# Antibody replacements at a helix and strand site on an NTF2 family protein

The target is a nuclear transport factor 2 family protein from an unclassified Pseudomonas, and the sequence used may be a single domain of it. The site asks an antibody Fv to satisfy several kinds of chemistry at once: hydrophobic side chains on a helix, polar backbone along the neighboring strand, and acidic and basic groups lying close together.

Target sequence: MSAQLVLSFVAAAERLDMAAMLKCLHPDCEFRNQPLPGWTVARGLPAVSRQLRALLWLVRDFKVLSIRKVKQVDGVLSFVRSERLNVLGRIVELEISAEFRFRDGRIVYWQDDFSLGELRSVLFKRCR

Starting Fv: VH: EVKLQESGPSLVKPSQTLSLTCSVTGDSFSKSAWSWIRQFPGNRLEYMGFVDGSGNTDYNPSLKSRISITRDTSKNQYYLDLNSVTTEDTAVYYCANENLYYWGQGTTVTVSS VL: DIELTQSPATLSVTPGNSVSISCRASQSLSYGDEIYYLFWYQQKSHESPRLLIKYAIMLESGIPSRFSGSGSGTDFTLSINSVETEDLAVYFCQQDFYEPPTFGGGTKLEIK

In silico complex, binder last:
Amino acid sequence: MSAQLVLSFVAAAERLDMAAMLKCLHPDCEFRNQPLPGWTVARGLPAVSRQLRALLWLVRDFKVLSIRKVKQVDGVLSFVRSERLNVLGRIVELEISAEFRFRDGRIVYWQDDFSLGELRSVLFKRCR
Amino acid sequence: EVKLQESGPSLVKPSQTLSLTCSVTGDSFSKSAWSWIRQFPGNRLEYMGFVDGSGNTDYNPSLKSRISITRDTSKNQYYLDLNSVTTEDTAVYYCANENLYYWGQGTTVTVSS
Amino acid sequence: DIELTQSPATLSVTPGNSVSISCRASQSLSYGDEIYYLFWYQQKSHESPRLLIKYAIMLESGIPSRFSGSGSGTDFTLSINSVETEDLAVYFCQQDFYEPPTFGGGTKLEIK
């Protein structure tokens, strides 16, 4: 259970390196985006892999700008990150509260929480 | 693609105010924060301070009595004013984003009589 | 202010060999959670600094994989495997844990 494992996972995501990301994940991993409906939760490596593949197809690049408020309590690593995404030509900057849990030296649970309102305002500016 | 470019005088006399402009293209102005860094002869780097999207500033304590960083949102420009300069303020001045991922090309300022 | 001490000040290497550059902080750069606020930059002649490594170990996107970062507590290392002639530069560490942010004195990498 290592903050360094999570930093490696995030670095792989910045490179859009799917294979490197999957090596950090436990076969029983769960990925959750808290603002989204419960049916979007991916459970197990095949489902997480499919969801990550879809996300990386939409994102042209991805960059973590800062990591703050780091805590590790009872085997749970949490922090807030700021990130810049290029979603099909539109630049989005989000502040994301992340939570990670570990099993057998791999990530078994990953949760991101962020503002849908901020994301919506950037993505739907075409009403100008 | 974020691009930053510094501009201003290359020569300033002692006791005057050094005034520089950073022009930014390729980024949203509303939430971005921008920093100034200087590099002395001999390569030493010194962080000077930043201004955020709301106009809030944070300055290196070593400079706080002499420094002012401001912004003009309509021009997407950021400004550095350094008062009462001496020859020890001779440096290359860089603007950069808040987390220092993107840097301008730098502008050399010499303080001399 | 937090002092960052880099060593060596100058390093000469034959292309293809590997090198390591040390940065020592006067105090720990983390909240005790193994995420260290230590960054590495490369500055080539007549250019501005370029970010190489974030949070001690995270390789910045677009940087060649021959670069890597390691370390913990107060002791950090930038490693370059199989140095290339284009790696001729000065290398700086920088901390962003204590205010104000501070930089190391730099390590000049020369190619033999």

All structures and binding outcomes here are computed, not measured. Residues are numbered sequentially along each chain, with no antibody numbering scheme. Antibody residues are labeled heavy-chain or light-chain, and each variant is compared with the reference, the best design up to that point.

In the starting model, light-chain I35, I57 and M58 cover the target helix around L7. Heavy-chain N99 and Y101 and light-chain Y37, K54 and Y55 hydrogen-bond to the target backbone between V64 and I67. Salt bridges join light-chain K54 to target E14, light-chain E60 to target K63, and heavy-chain D27 to target R84.

## Heavy-chain N99H

The binder is changed by heavy-chain N99H, and predicted binding improves. In CDR-H3, the asparagine touches target L65 and hydrogen-bonds to its backbone. Histidine lacks that bond in this model but lies against both L65 and S66, while heavy-chain F29 gains contact with target E93. A flat ring may cover this stretch of strand better than a small amide does. The variant becomes the reference.

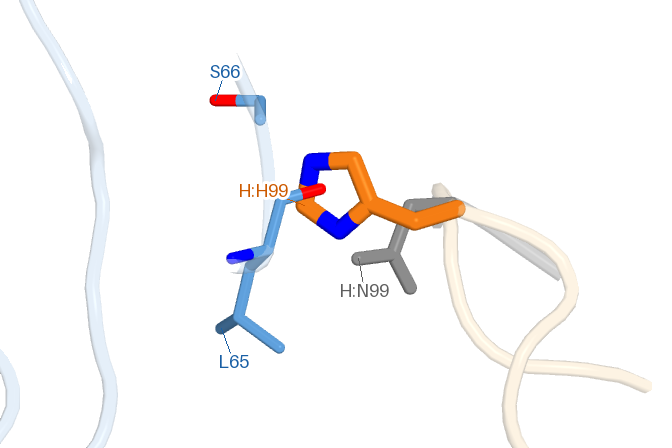
Heavy-chain N99H beside target L65 and S66, with the old side chain gray, the new one orange and target residues blue. These views use one predicted model apiece and draw its polar contacts as dashes; the text follows the consensus of the predictions, so the two can differ.

## Heavy-chain G53P and light-chain K54R

Against the reference, heavy-chain G53P with light-chain K54R is predicted to give a better binder. Heavy-chain position 53, in CDR-H2, has no lasting target contact with either residue. At light-chain framework position 54, arginine keeps the lysine's salt bridge to target E14 and hydrogen bond to the V64 backbone. Heavy-chain H99 loses target S66, and heavy-chain Y101 loses its own bond to V64.

The contacts do not explain the gain. Proline could stiffen its loop and arginine offers more hydrogen-bond donors, but neither is tested alone. Both are carried forward.

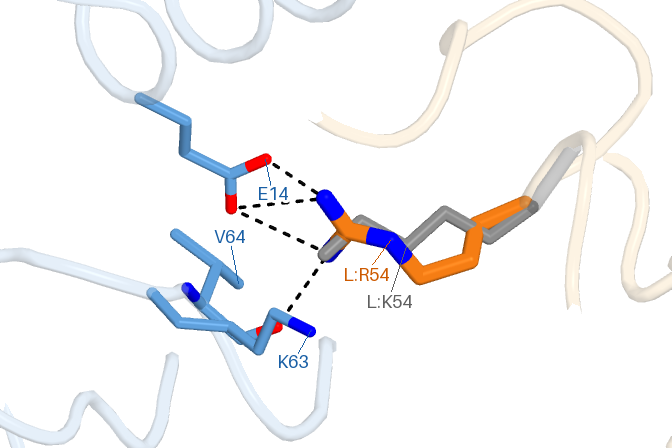
Light-chain K54R with target E14, K63 and V64.

## Light-chain M58F

Were the binder to take on light-chain M58F, the predicted result would be a large loss of binding. The CDR-L2 methionine rests on target L7, V10 and A11. With phenylalanine, the complex cannot be modelled reliably, so there are no new contacts to interpret. A flexible chain may follow this helical surface better than a rigid ring. Methionine stays.

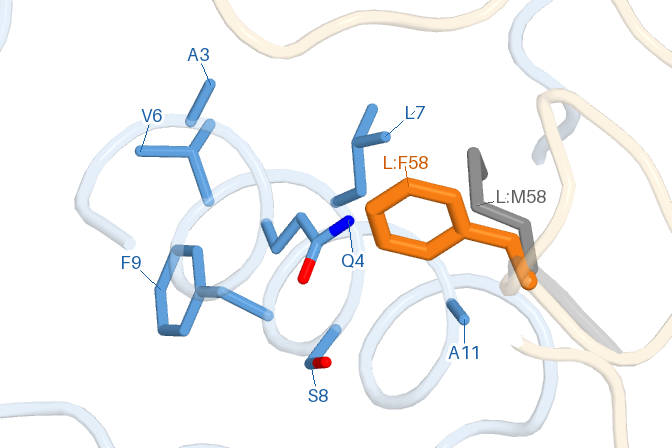
Light-chain M58F overlaid on the reference pose, beside the target helix around L7, S8 and A11.

## Heavy-chain H99F

For heavy-chain H99F, the computed verdict is roughly neutral for binding. Histidine touches target L65 in the reference, and phenylalanine reaches S66 as well. Heavy-chain Y102 gains a hydrogen bond to target K63, but light-chain R54 now sits near that same positive charge. These shifts may offset each other, and the tie suggests that either ring can serve. Histidine is retained.

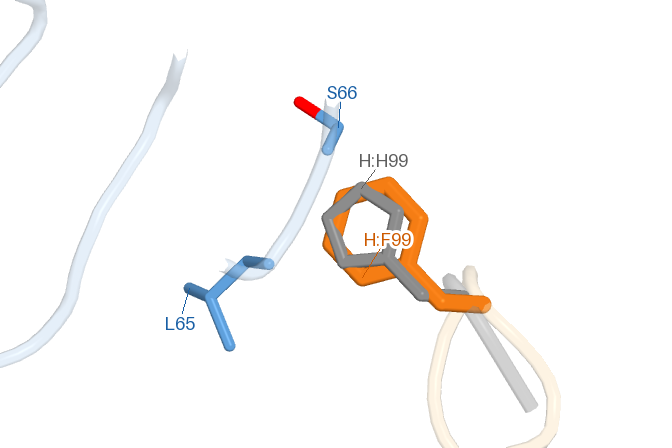
Heavy-chain H99F with target L65 and S66.

## Light-chain Y37L and M58W

With light-chain Y37L and M58W, predicted binding is impaired. In CDR-L1, leucine cannot make the tyrosine's hydrogen bond to the target I67 backbone and only grazes that residue. Tryptophan keeps target V10 and A11, gives up L7, and extends to E14 and V64. Light-chain E34 loses target M1, heavy-chain H99 regains S66, and light-chain R54 approaches K63.

Either replacement could be responsible. Since tryptophan is accommodated, bulk alone is unlikely to explain the phenylalanine result at position 58. Neither replacement is kept.

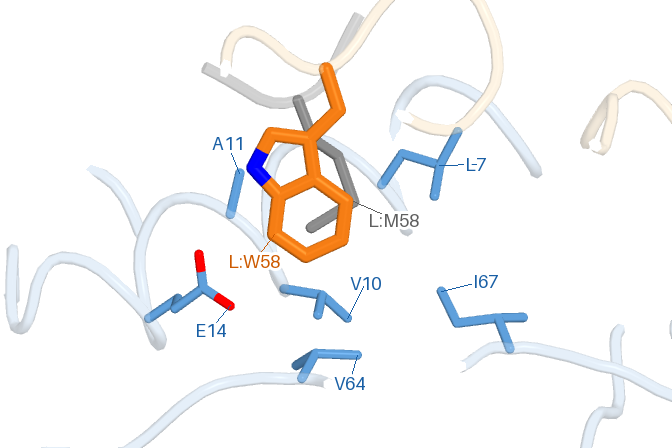
Light-chain M58W with target L7, V10, A11, E14, V64 and I67.

## Light-chain Y55H

Light-chain Y55H is predicted to leave a poorer binder than the reference. The CDR-L2 tyrosine both lies against target I67 and hydrogen-bonds to its backbone. Histidine keeps only the packing, and a new contact between light-chain I35 and target F79 does not compensate. The shorter side chain probably cannot place a polar group where the hydroxyl sits. Tyrosine stays.

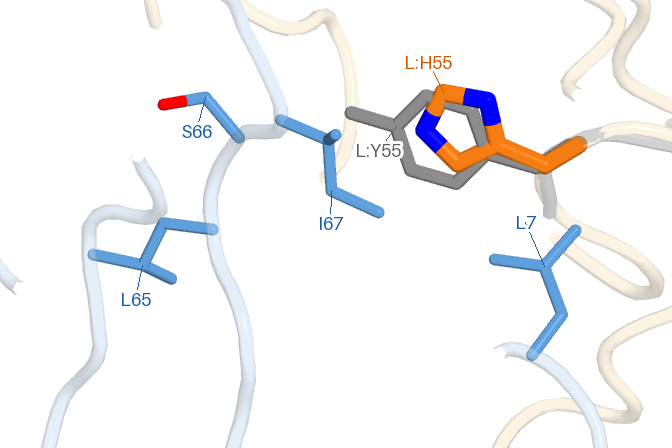
Light-chain Y55H with target L7, L65, S66 and I67.

## Heavy-chain S32F and light-chain I35L

Introducing heavy-chain S32F and light-chain I35L would bring a predicted loss of binding. The CDR-H1 serine hardly reaches target E93, whereas phenylalanine meets both E93 and L65. In CDR-L1, leucine keeps target L7 but trades A3 and V70 for I67. Target L7 also loses light-chain M58 and gains light-chain Y55, and heavy-chain H99 picks up target S66.

Altered branching may disturb the fit around L7, or the new ring may shield the E93 carboxylate from water. The pair cannot separate these possibilities, and the reference stands.

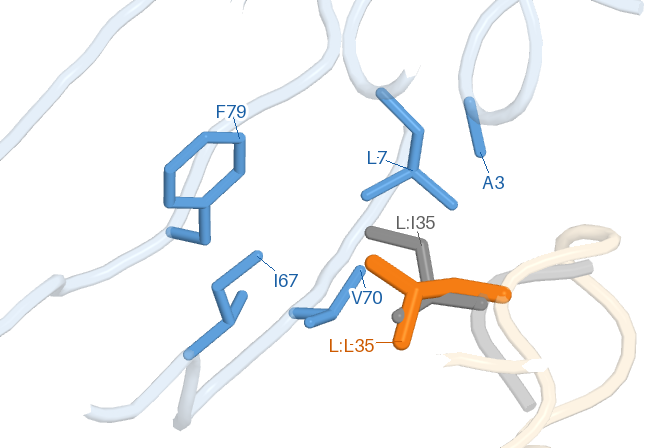
Light-chain I35L with target A3, L7, I67, V70 and F79.

## Heavy-chain S28Q and Y102F

The change is heavy-chain S28Q with Y102F, and the predicted verdict is close to neutral. In CDR-H1, serine's faint contact with target E93 disappears with glutamine. In CDR-H3, tyrosine only skims target K63 and R84, while phenylalanine settles against K63. Light-chain R54 again nears that lysine. Both original side chains are peripheral, which may explain the tolerance. Neither replacement is adopted.

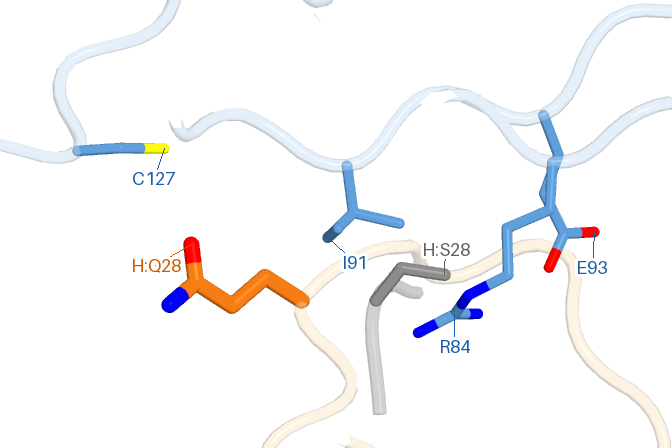
Heavy-chain S28Q with target R84, I91, E93 and C127.

## Heavy-chain F29R

Heavy-chain F29R has no net effect on predicted binding. Both CDR-H1 side chains lie against target E93, and arginine forms no salt bridge with it in the model. Placing opposite charges near each other is apparently not enough, perhaps because water competes for both. Phenylalanine remains.

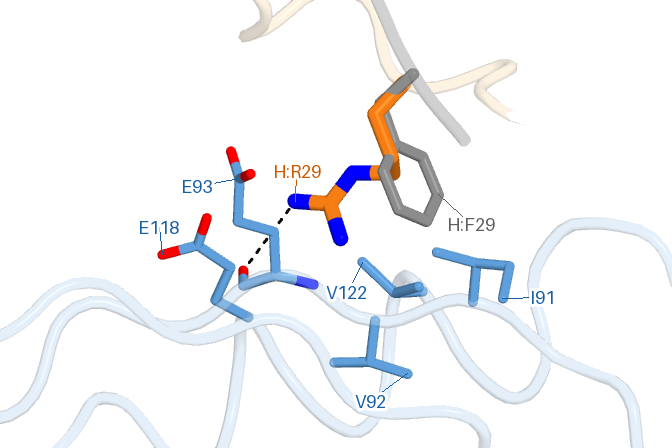
Heavy-chain F29R with target I91, V92, E93, E118 and V122.

## Light-chain E34L and Y98K

Against the reference, light-chain E34L with Y98K is predicted to make a better binder. The CDR-L1 glutamate touches target M1. Leucine instead rests on V70, K71 and Q72, and its backbone hydrogen-bonds to target Q4. Light-chain I35 shifts from target A3 to I67, and light-chain D33 releases V70. Position 98, in CDR-L3, makes no persistent contact as tyrosine or lysine.

Leucine plausibly suits the valine and the aliphatic stems beside it, although its contribution cannot be separated from that of Y98K. Both enter the reference.

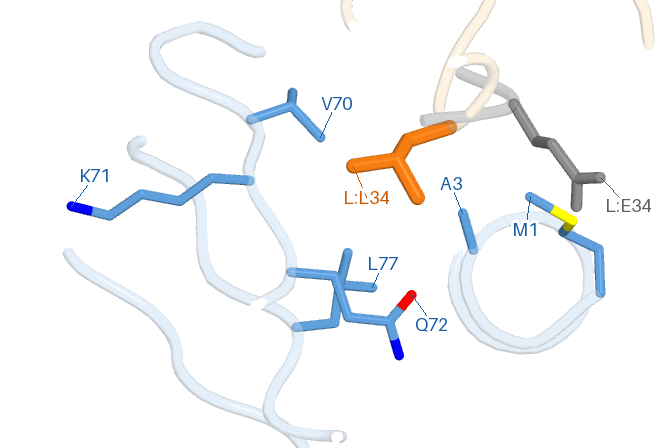
Light-chain E34L with target M1, A3, V70, K71, Q72 and L77.

## Heavy-chain Y101I

Were heavy-chain Y101I adopted, predicted binding would stay about the same. The CDR-H3 tyrosine contacts target K63 and L65 and hydrogen-bonds to the L65 backbone. Isoleucine keeps only the L65 packing, and light-chain I35 loses target I67. Hydrophobic cover of L65 may be most of what this position supplies. Tyrosine is retained.

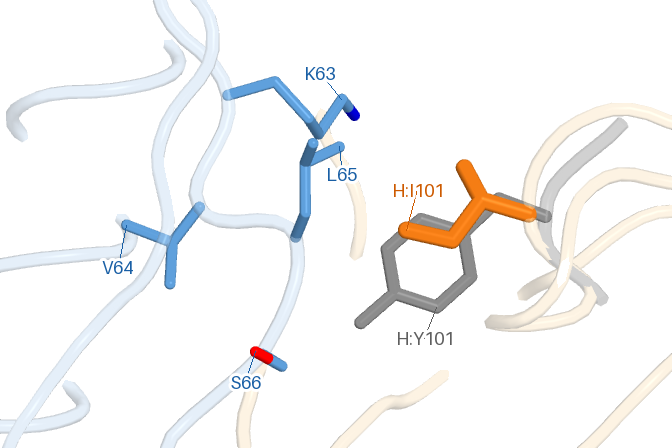
Heavy-chain Y101I with target K63, V64, L65 and S66.

## Light-chain Y36W and Y37A

For light-chain Y36W with Y37A, the computed verdict is destabilizing for binding. In CDR-L1, position 36 goes from brushing target Q4 to no stable contact. Alanine at 37 loses the hydrogen bond to the target I67 backbone, and light-chain I35 also leaves I67. Leaving this part of the strand less well covered is a plausible cost, though tryptophan may contribute too. The reference is unchanged.

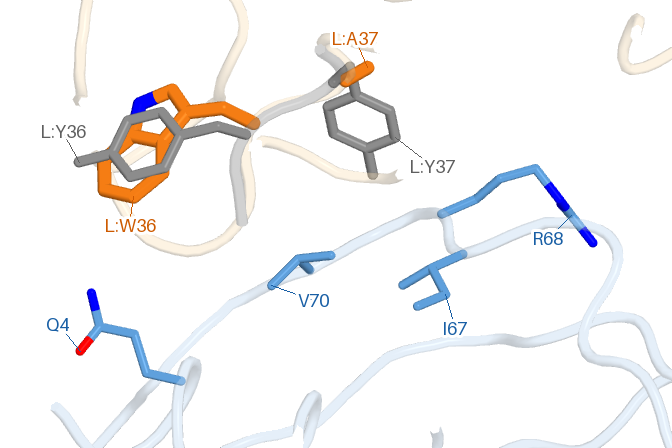
Light-chain Y37A and Y36W with target Q4, I67, R68 and V70.

## Light-chain R54Y

The binder is changed by light-chain R54Y, and predicted binding falls sharply. Arginine links target E14 to the V64 backbone, whereas the tyrosine variant yields no dependable binding arrangement. A neutral ring cannot form the salt bridge, and it may leave E14 poorly compensated beside the acidic light-chain E60. Arginine stays.

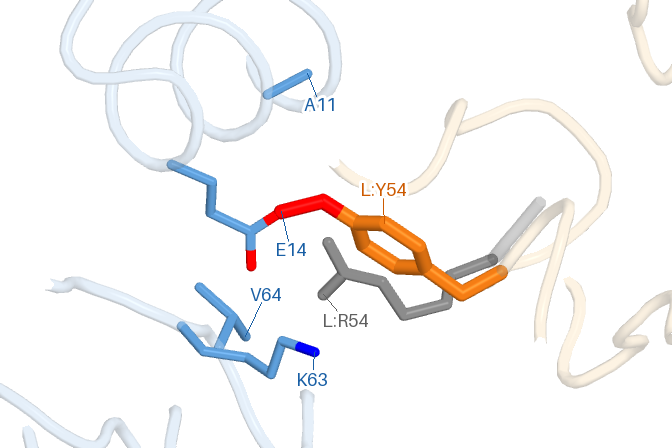
Light-chain R54Y with target A11, E14, K63 and V64.

## Heavy-chain Y101I and light-chain G32N

Heavy-chain Y101I with light-chain G32N is predicted to leave binding essentially unchanged. Isoleucine again holds target L65 while giving up K63 and the backbone bond, and light-chain I35 again loses target I67. In CDR-L1, asparagine adds a hydrogen bond to the target V70 backbone where glycine had no regular contact. Since Y101I alone is also neutral, the added bond appears to bring little. Neither is carried forward.

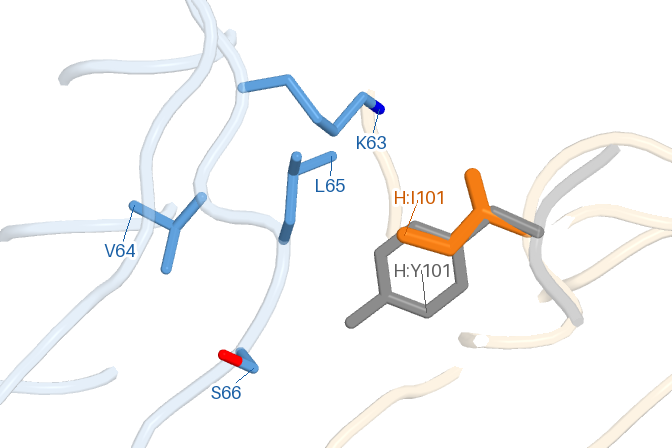
Heavy-chain Y101I with target K63, V64, L65 and S66.

## Light-chain Y37F and R54E

Were the binder to take on light-chain Y37F and R54E, the predicted loss of binding would be large. Phenylalanine touches target I67 but lacks the hydroxyl to bond to its backbone. Glutamate gains a salt bridge to target K63, but loses the V64 backbone bond and faces E14 with a like charge. Heavy-chain Y101 also loses its packing and hydrogen bond at target L65.

Charge reversal is a likely contributor, consistent with the tyrosine result at position 54, but the cost is not separable from that of Y37F. Both are discarded.

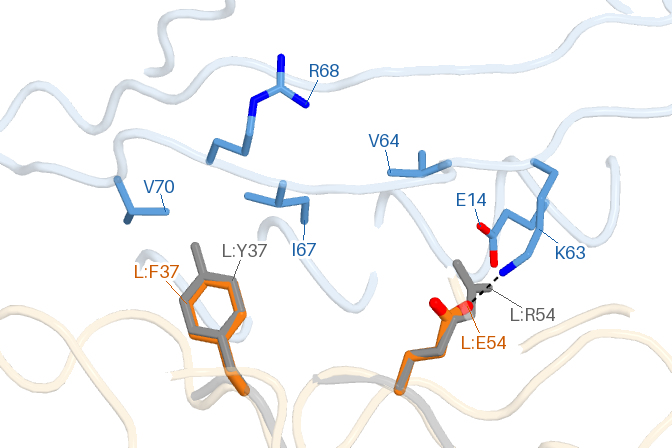
Light-chain R54E and Y37F with target E14, K63, V64, I67, R68 and V70.

## The resulting design

The best design carries heavy-chain G53P and N99H with light-chain E34L, K54R and Y98K. It is predicted to bind far better than the starting Fv, with a confidently modelled interface.

Final Fv: VH: EVKLQESGPSLVKPSQTLSLTCSVTGDSFSKSAWSWIRQFPGNRLEYMGFVDPSGNTDYNPSLKSRISITRDTSKNQYYLDLNSVTTEDTAVYYCANEHLYYWGQGTTVTVSS VL: DIELTQSPATLSVTPGNSVSISCRASQSLSYGDLIYYLFWYQQKSHESPRLLIRYAIMLESGIPSRFSGSGSGTDFTLSINSVETEDLAVYFCQQDFKEPPTFGGGTKLEIK

In this model, heavy-chain H99 does hydrogen-bond to the target L65 backbone. Heavy-chain K31 forms a salt bridge with target E118, and heavy-chain D27 rests on I91 instead of pairing with R84.

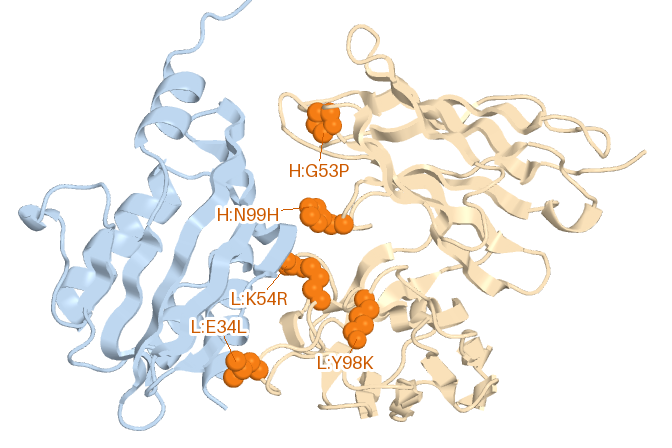
The whole final complex, with the target pale blue, the binder pale orange and side chains that differ from the start as orange spheres.

## What this target wants

The predictions favor a long, positive side chain at light-chain 54, able to reach both target E14 and the V64 backbone. They favor tyrosines at light-chain 55 and 37, hydrogen-bonded to the target I67 backbone. The evidence is direct for 55, while 37 is only ever replaced alongside another residue.

Over the target helix, the preferred arrangement is flexible methionine at light-chain 58, with isoleucines at 35 and 57, the latter untested. Leucine at light-chain 34 extends the cover to target V70, K71 and Q72, though it is favored only as a pair with Y98K. Over target L65, a ring suits heavy-chain 99, and either tyrosine or isoleucine serves at heavy-chain 101.

The models argue against tyrosine or an acid at light-chain 54, aromatic rings at light-chain 58, and replacements that remove the hydroxyls facing target I67. Extra peripheral contacts, such as those at light-chain 32 or heavy-chain 102, bring no clear predicted gain in the variants tried.